# Changing an antibody Fv against an RHS repeat protein

The target is an RHS repeat domain-containing protein from Gammaproteobacteria, possibly a single domain of it: VNTRYEYDGLGNLTRLVSPDSGTTTFEHDAAGNVIRRTDARGTVTEYRYDALNRLIERHSPSDPSLDVQYRYDLTADGNKGIGRL

The starting Fv, numbered sequentially along each chain, is: VH: DVQLQESGPSLVKPSQTLSLTCSVTGDSISSGQWSWIRKFPGNRLEYMGYVNYEGDAHYNPSLKSRISITRDTSKNQYYLDLNSVTTEDTATYYCANFILEYWGQGTLVTVSA VL: DIVLTQSPATLSVTPGNSVSLSCRASQSLSTFLHWYQQKSHESPRLLIKYADILESGIPSRFSGSGSGTDFTLSINSVETEDFGMYFCQQDRGTIATFGGGTKLEIK

Structure prediction before any mutation:
Amino acid sequence: VNTRYEYDGLGNLTRLVSPDSGTTTFEHDAAGNVIRRTDARGTVTEYRYDALNRLIERHSPSDPSLDVQYRYDLTADGNKGIGRL
Amino acid sequence: DVQLQESGPSLVKPSQTLSLTCSVTGDSISSGQWSWIRKFPGNRLEYMGYVNYEGDAHYNPSLKSRISITRDTSKNQYYLDLNSVTTEDTATYYCANFILEYWGQGTLVTVSA
Amino acid sequence: DIVLTQSPATLSVTPGNSVSLSCRASQSLSTFLHWYQQKSHESPRLLIKYADILESGIPSRFSGSGSGTDFTLSINSVETEDFGMYFCQQDRGTIATFGGGTKLEIK
């Protein structure tokens, strides 16, 4: 029993089938960023990015109280700061 | 590919319970979340609610006291029950997956004496 | 609830011309706004997701733009098969809501 990976024609991972975690699917924008993740339970997480392809929002449609927004200060940050809650 | 199909009566009398079934093929409902939506005469769409992967339902607050969404994973079906209907519940009812990418064909339910 | 207001309610167009349909939200949606087409006697069909991402299989004459509270669906060179209802839908709030729709009809 092995983990299986599926990719689109651009090399983006679109499906992960794990014996431990089940099936997770991914959708991407034209730049290859993950814009939607659906886990084996059907839980959806959505992602938005700025023009520099940095994550700016993680959205949980089934429970928006879990939403996270990320802010970057271009002059001070130098494009760092991803993952802050 | 995932396919959804609504079934149930097309005519329901006021004060009765409207009961519909969505049959899902091409995927297991136990690993996803599943929605009901309706379209009123005049083209207004209303999201009614969904049932999650654990079988727990979440409802539009406007319907909370009247609506029940349940599922039967052994039949790969999920259900809508809407209690105490009035003529204002006349609509086309759709089942769909949670992200609203796959829709059933819809079933018109008329509430009339 | 997040209210989505679509305008115009009806838009008459001669095939070959281009049109834009508006959806305005009562609260910021970021880009969590989607567009659907519904023709007579059919179920809704997803056209655009996340404001500007074209769904697979949808003709490239359709496009979307906007963020926050103002969103636009554009159809470049309308074809006769494009006539029907168009709805916006948001999934940012605690409950999904739809706009009231724009009817696209032949002029």

All structures and effects here come from comparing computed models, and none is measured.

## Contacts across both chains

What is the likely effect of changing heavy Glu54 to Asn and light Asp91 to Arg? Glu54, in CDR-H2, has no steady contact. Asp91, in CDR-L3, sits near the like-charged target Glu46 and hydrogen-bonds to target His59 through its backbone.

Predicted binding hardly moves, so the starting Fv remains the working design. Asn54 makes no steady contact either. Arg91 keeps the backbone bond and forms a salt bridge with Glu46, but lies near target Arg36, perhaps trading one repulsion for another. The heavy chain also shifts its hydrogen bonds from target Gly42 to Arg41.

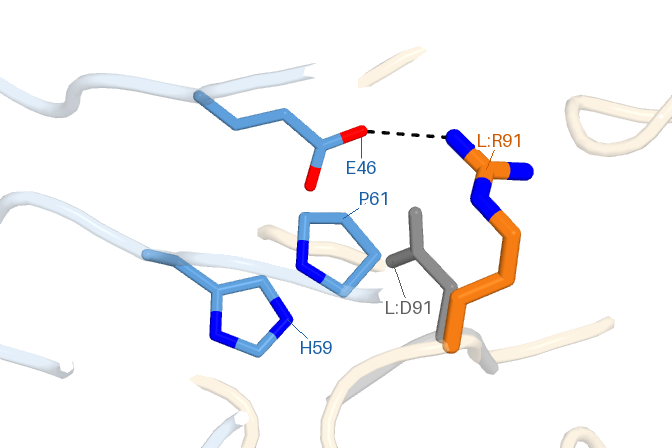
Light Asp91 to Arg beside target Glu46, His59 and Pro61, with the old side chain gray, the new one orange and the target's residues blue. These views use one predicted model apiece and draw its polar contacts as dashes; the text follows the consensus of the predictions, so the two can differ.

Does binding rise when light Phe32 and light Thr94 both become Ile? Phe32, in CDR-L1, lies across target Glu46, Arg48, Glu57 and His59, while Thr94, in CDR-L3, rests on target Pro64.

No, predicted binding falls sharply, and the mutant cannot be placed reliably on the target. Ile probably cannot cover the strands as a flat ring does, though either change could be responsible.

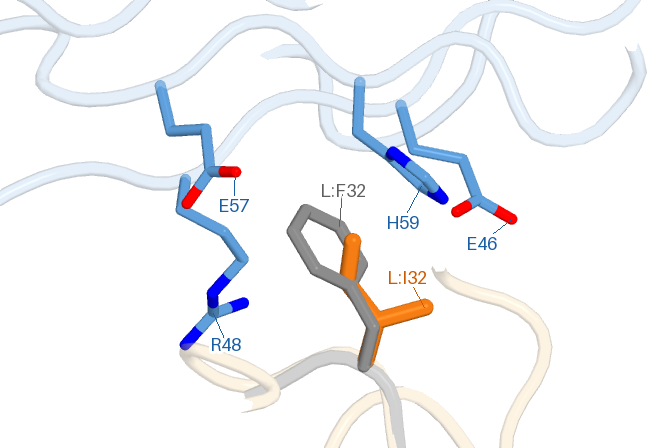
Light Phe32 to Ile, laid onto the earlier design's pose, with target Glu46, Arg48, Glu57 and His59.

Is binding enhanced by heavy Tyr53 to Leu with heavy Phe98 to Asn? Tyr53, in CDR-H2, leans on target Arg41, and Phe98, in CDR-H3, sits against target Val44, Pro61 and Ser62.

No, it is predicted to be greatly diminished, with no dependable model of the complex. Two aromatic rings go at once, and the loss of either surface might explain it.

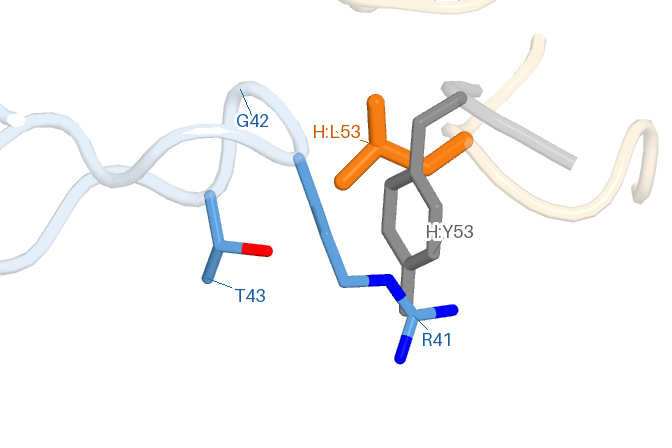
Heavy Tyr53 to Leu near target Arg41, Gly42 and Thr43.

Is light Thr31 to Met with light Ile53 to His likely to be harmful? Thr31, in CDR-L1, rests against target Arg48 and hydrogen-bonds to it. Ile53, in CDR-L2, meets target Ile35.

Yes, the predicted harm is large, and the mutant's position is uncertain. Met may be too long for its site, or the polar His may be a poor partner for Ile35.

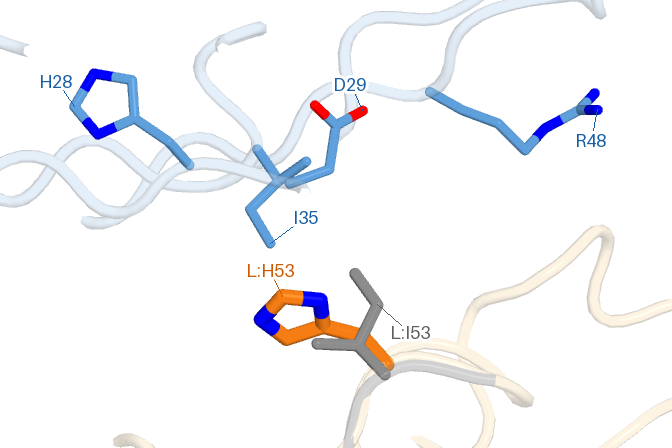
Light Ile53 to His among target His28, Asp29, Ile35 and Arg48.

## Around the heavy-chain loops

Is the interaction reinforced by heavy Gly32 to Asp? This CDR-H1 glycine only grazes target Arg41 and Gly42.

No, it is likely undermined, and no reliable binding arrangement emerges. An acid near an arginine looks attractive, but there may be no room for a side chain where the two backbones approach.

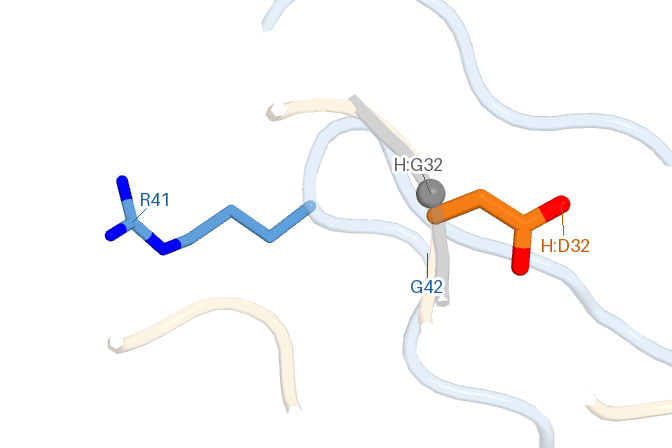
Heavy Gly32 to Asp next to target Arg41 and Gly42.

Could you tell me whether heavy Gln33 to Asn is likely to hurt the interaction? Gln33, in CDR-H1, hydrogen-bonds to the backbone of target Gly42.

No, predicted binding stays about the same, and the working design keeps Gln. The shorter Asn loses that bond and just brushes target Ser62, and heavy Ser31 also lets go of Gly42. Heavy Gly32 and Tyr53 gain hydrogen bonds to target Arg41, which may compensate.

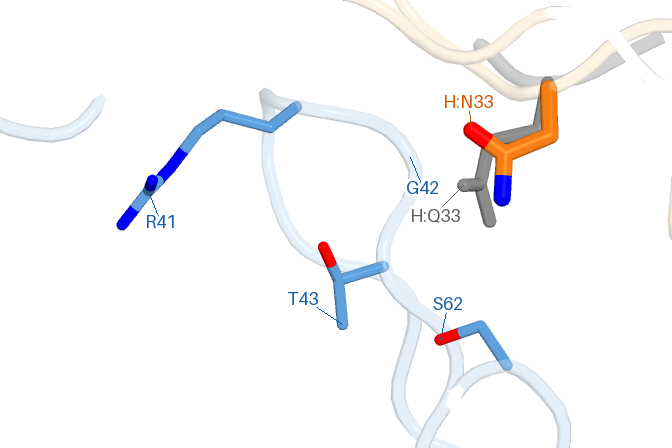
Heavy Gln33 to Asn with target Arg41, Gly42, Thr43 and Ser62.

What should we expect from heavy Ile99 to Gly with light Ile53 to Met? Ile99, in CDR-H3, presses against target Arg36 and Val44, and Ile53 against target Ile35.

The prediction is a large loss in binding, with no trustworthy placement. Gly removes a nonpolar side chain and may loosen the loop, although Met53 could share the blame.

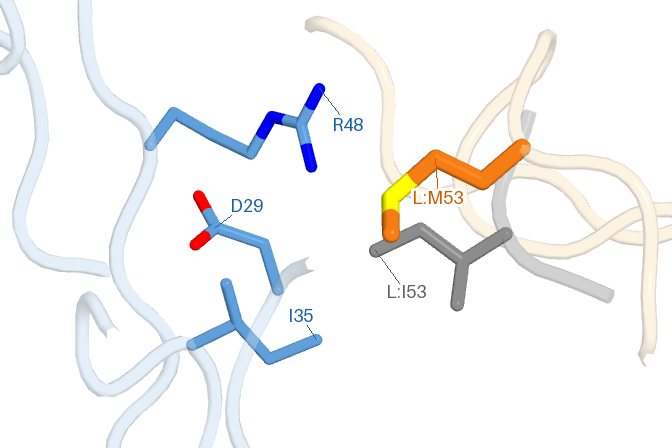
Light Ile53 to Met near target Asp29, Ile35 and Arg48.

Does binding rise after heavy Phe98 to Gln alone, replacing the ring that lies on target Val44, Pro61 and Ser62?

No, it is predicted to fall steeply, and the modelled complex is unreliable. A flexible, polar amide is probably a poor substitute on this largely nonpolar patch.

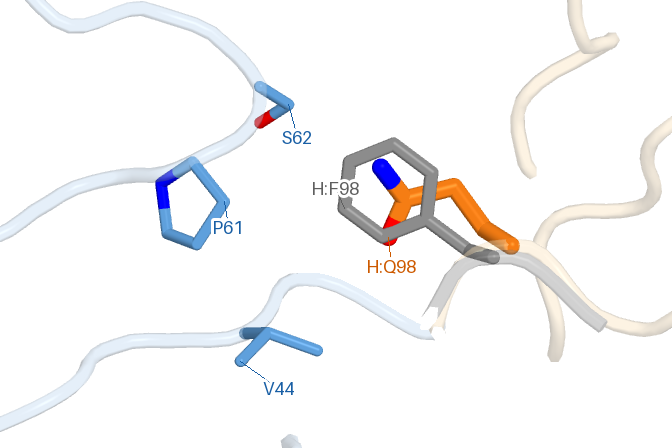
Heavy Phe98 to Gln against target Val44, Pro61 and Ser62.

Is binding enhanced by heavy Phe98 to Tyr, which adds a hydroxyl to the ring on that same patch?

No, predicted binding is greatly diminished, again without a dependable placement. The hydroxyl may be crowded or buried without a partner. With Gln also faring badly, the site seems to need both the size and the nonpolar character of Phe.

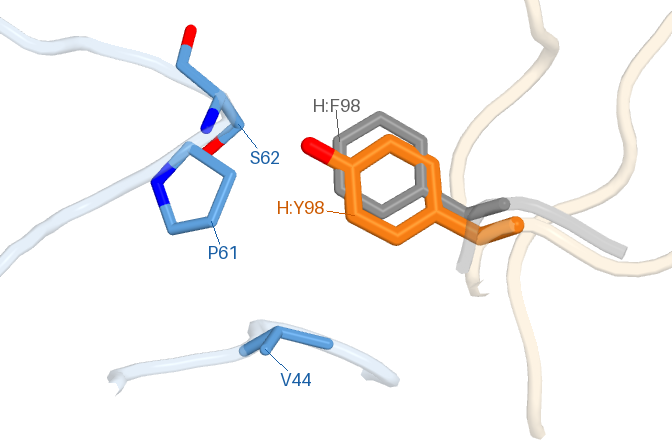
Heavy Phe98 to Tyr against target Val44, Pro61 and Ser62.

## CDR-L3 and the CDR1 loops

Is light Arg92 to Leu likely to be harmful? Arg92, in CDR-L3, forms a salt bridge with target Glu57.

Yes, it is likely very harmful, and the mutant has no convincing position on the target. Leu cannot pair with an acid, which suggests that positive charge matters here.

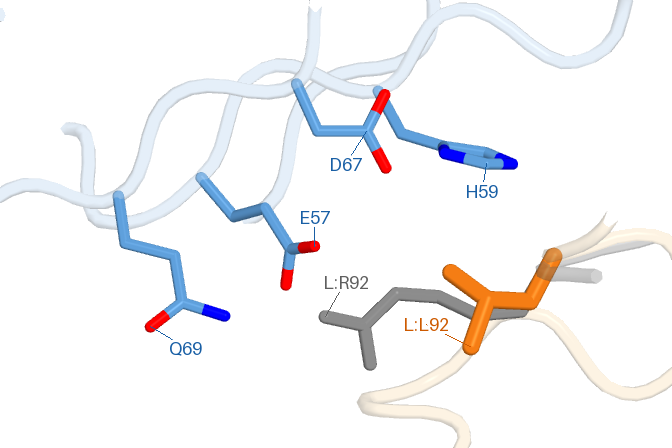
Light Arg92 to Leu, laid onto the earlier design's pose, with target Glu57, His59, Asp67 and Gln69.

Is the interaction reinforced by light Phe32 to Trp with light Asp91 to Asn? Phe32 covers target Glu46, Arg48, Glu57 and His59, and Asp91 holds His59 through its backbone while facing the negative charge of Glu46.

Yes, it is predicted to be greatly reinforced, and this mutant becomes the working design. Trp32 keeps the old contacts, extends to target Tyr47 and hydrogen-bonds to Glu57. Asn91 retains the backbone bond and now hydrogen-bonds to Glu46, while light Arg92 gains a salt bridge with target Asp67. Wider coverage and relief of repulsion are both plausible causes, and their shares cannot be separated.

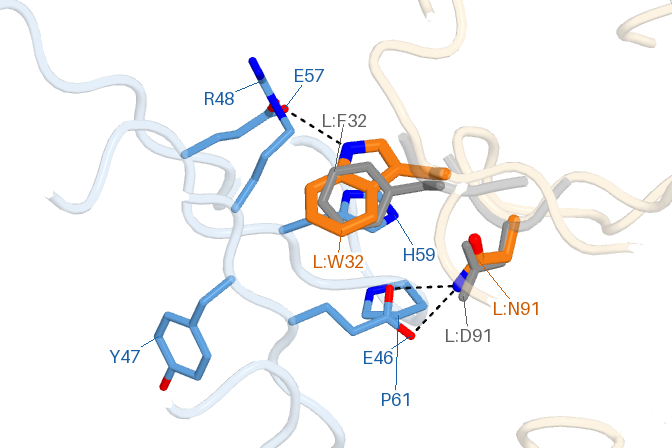
Light Phe32 to Trp and light Asp91 to Asn with target Glu46, Tyr47, Arg48, Glu57, His59 and Pro61.

Would heavy Ser31 to Thr with light Ser30 to Ala hurt the interaction? Heavy Ser31 skims the target from Asp39 to Gly42, and light Ser30, in CDR-L1, hydrogen-bonds to target Arg48 and Glu57.

Yes, the prediction is that it hurts, so neither change is kept. Thr31 makes a backbone hydrogen bond with Gly42, but Ala30 loses its bonds and merely brushes Glu57. Light Arg92 gives up its bridge to target Asp67 and settles against target His59. The missing Ser30 hydroxyl is a likely cause, though it is not tested alone.

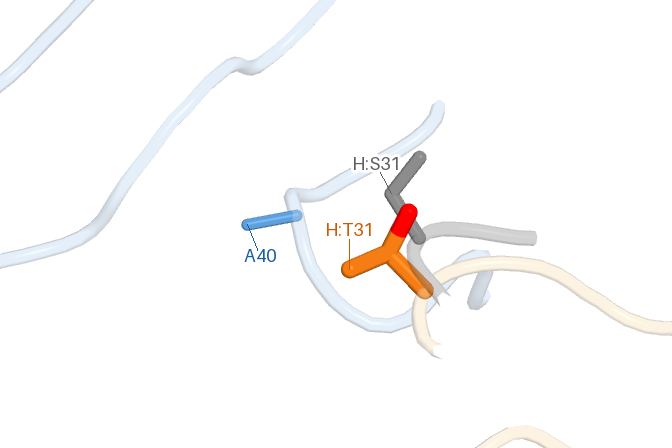
Heavy Ser31 to Thr beside target Ala40.

What is the likely effect of light Asn91 to Tyr, given that Asn91 hydrogen-bonds to target Glu46 and, through its backbone, to target His59?

A large loss in binding is predicted. Tyr keeps only the backbone bond, and light Ile53 comes away from target Ile35. A rigid ring probably displaces its neighbours in a space that accommodates Asp, Asn or a flexible Arg.

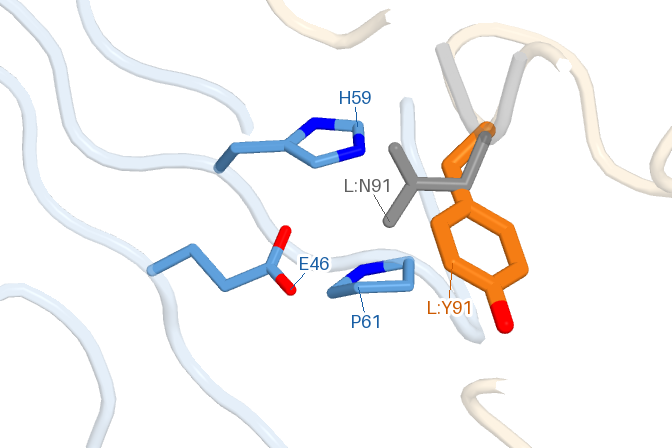
Light Asn91 to Tyr with target Glu46, His59 and Pro61.

## CDR-L2 and the surrounding loops

Does binding rise after light Tyr50 to Phe? Tyr50, in CDR-L2, lies on target Ile35 and Glu46 and hydrogen-bonds to Glu46.

Yes, predicted binding rises, and Phe50 joins the working design. The hydrogen bond goes, but the ring now rests on target Arg36 as well as Ile35 and Glu46, and light Ile53 reaches target Asp29. The ring's fit apparently matters more than its hydroxyl, perhaps because light Asn91 already gives Glu46 a partner.

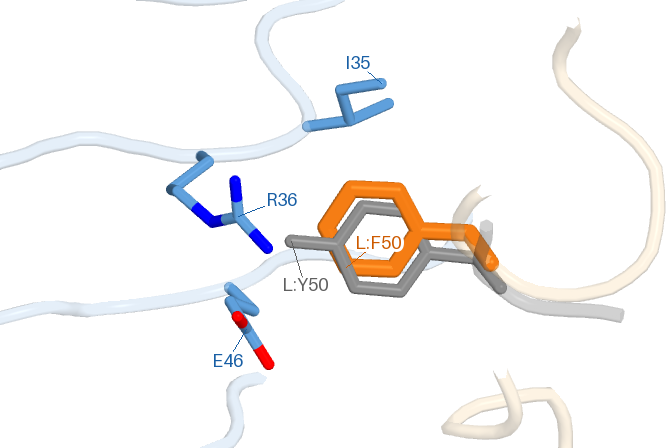
Light Tyr50 to Phe against target Ile35, Arg36 and Glu46.

Is binding enhanced by heavy Ser31 to Gly? In the working design, Ser31 now shares a backbone-to-backbone hydrogen bond with target Gly42.

No, it is predicted to be essentially unaltered, and Ser stays. Gly makes the same bond, so the side chain seems to contribute little.

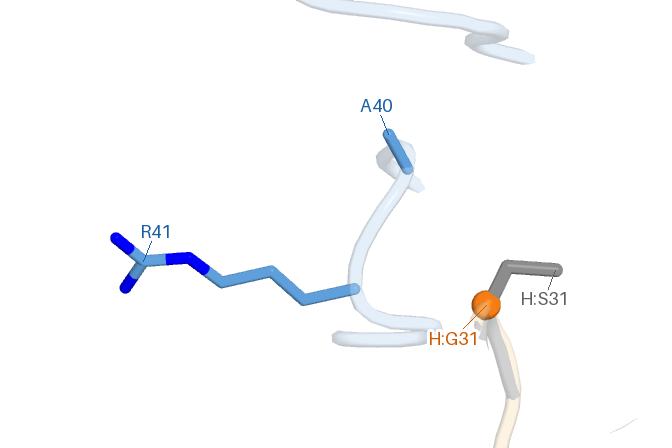
Heavy Ser31 to Gly near target Ala40 and Arg41.

Is light Gly93 to Trp likely to be harmful? This CDR-L3 glycine makes only glancing contact with target Pro61 and Pro64.

Yes, the predicted harm is large. Trp finds no steady contact, and the other contacts do not explain the drop. The loop may need glycine to hold its shape.

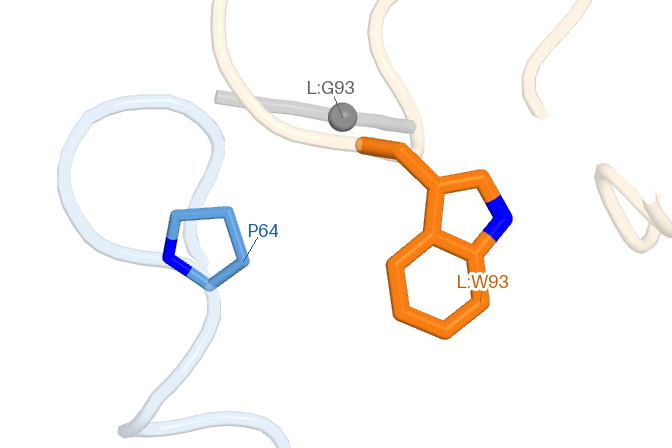
Light Gly93 to Trp near target Pro64.

Is the interaction reinforced by light Thr31 to Val? In the working design, Thr31 rests on target Arg48 without hydrogen-bonding to it.

Yes, it is likely reinforced, and Val31 enters the working design. The contact with Arg48 is unchanged, so the reason is uncertain. Val has much the same shape as Thr, and a methyl may suit the arginine's carbon chain better than a hydroxyl does.

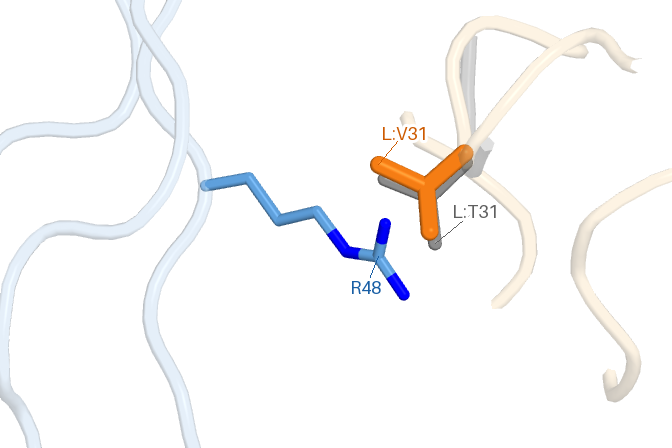
Light Thr31 to Val against target Arg48.

Could you tell me whether light Phe50 to Thr would hurt the interaction, with Phe50 lying on target Ile35, Arg36 and Glu46?

Yes, it is predicted to hurt, so Phe stays. Thr makes no steady contact and is probably too short to reach the strands. New contacts from light Lys49 to target Ile35 and from light Asn91 to target Pro61 do not make up the loss.

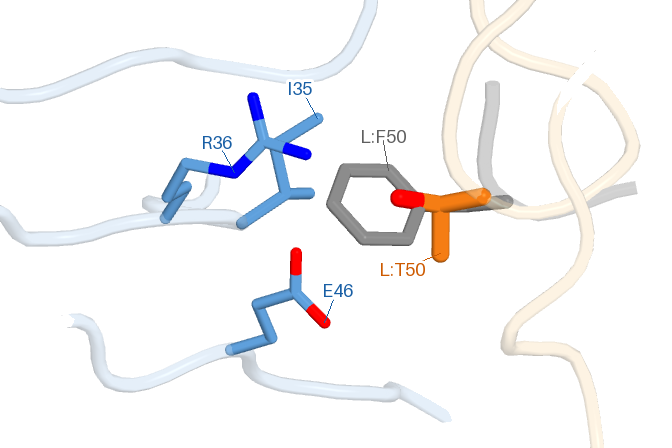
Light Phe50 to Thr with target Ile35, Arg36 and Glu46.

## What the target wants

The best design carries light Thr31 to Val, Phe32 to Trp, Tyr50 to Phe and Asp91 to Asn, with the heavy chain unchanged. Its interface is modelled with confidence, and it is predicted to bind far better than the starting Fv: VH: DVQLQESGPSLVKPSQTLSLTCSVTGDSISSGQWSWIRKFPGNRLEYMGYVNYEGDAHYNPSLKSRISITRDTSKNQYYLDLNSVTTEDTATYYCANFILEYWGQGTLVTVSA VL: DIVLTQSPATLSVTPGNSVSLSCRASQSLSVWLHWYQQKSHESPRLLIKFADILESGIPSRFSGSGSGTDFTLSINSVETEDFGMYFCQQNRGTIATFGGGTKLEIK

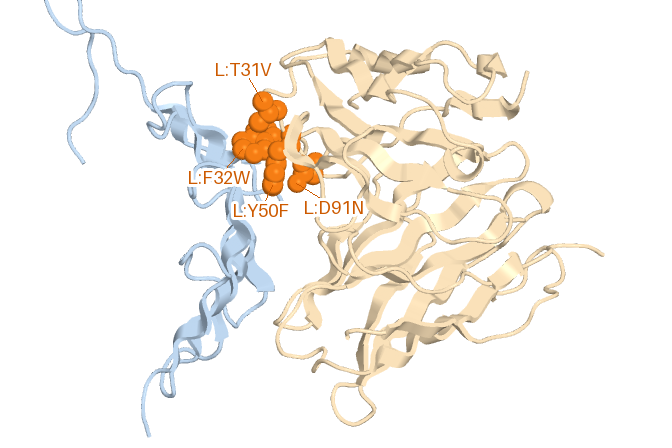
The whole final complex, with the target pale blue, the binder pale orange and the side chains that differ from the start as orange spheres.

The predictions favor aromatic rings at the core of the interface: Trp at light 32 across the target strands bearing Glu46 and Glu57, Phe at light 50 on target Ile35 and Arg36, and Phe at heavy 98 on target Val44 and Pro61. Beside them, they favor a compact nonpolar Val at light 31 against target Arg48. Heavy Tyr53, heavy Ile99 and light Ile53 also look worth keeping, though each is changed only in pairs.

Among polar groups, the predictions favor a small neutral amide at light 91 for target Glu46, Arg at light 92 near target Glu57 and Asp67, and probably Ser at light 30. Heavy 31 and 33 tolerate some shortening, but gain nothing from it.

The changes to avoid, on these predictions, are polar groups at heavy 98, even an added hydroxyl, a small residue at light 50, a bulky ring at light 91, loss of the charge at light 92, and charged or bulky replacements for the glycines at heavy 32 and light 93.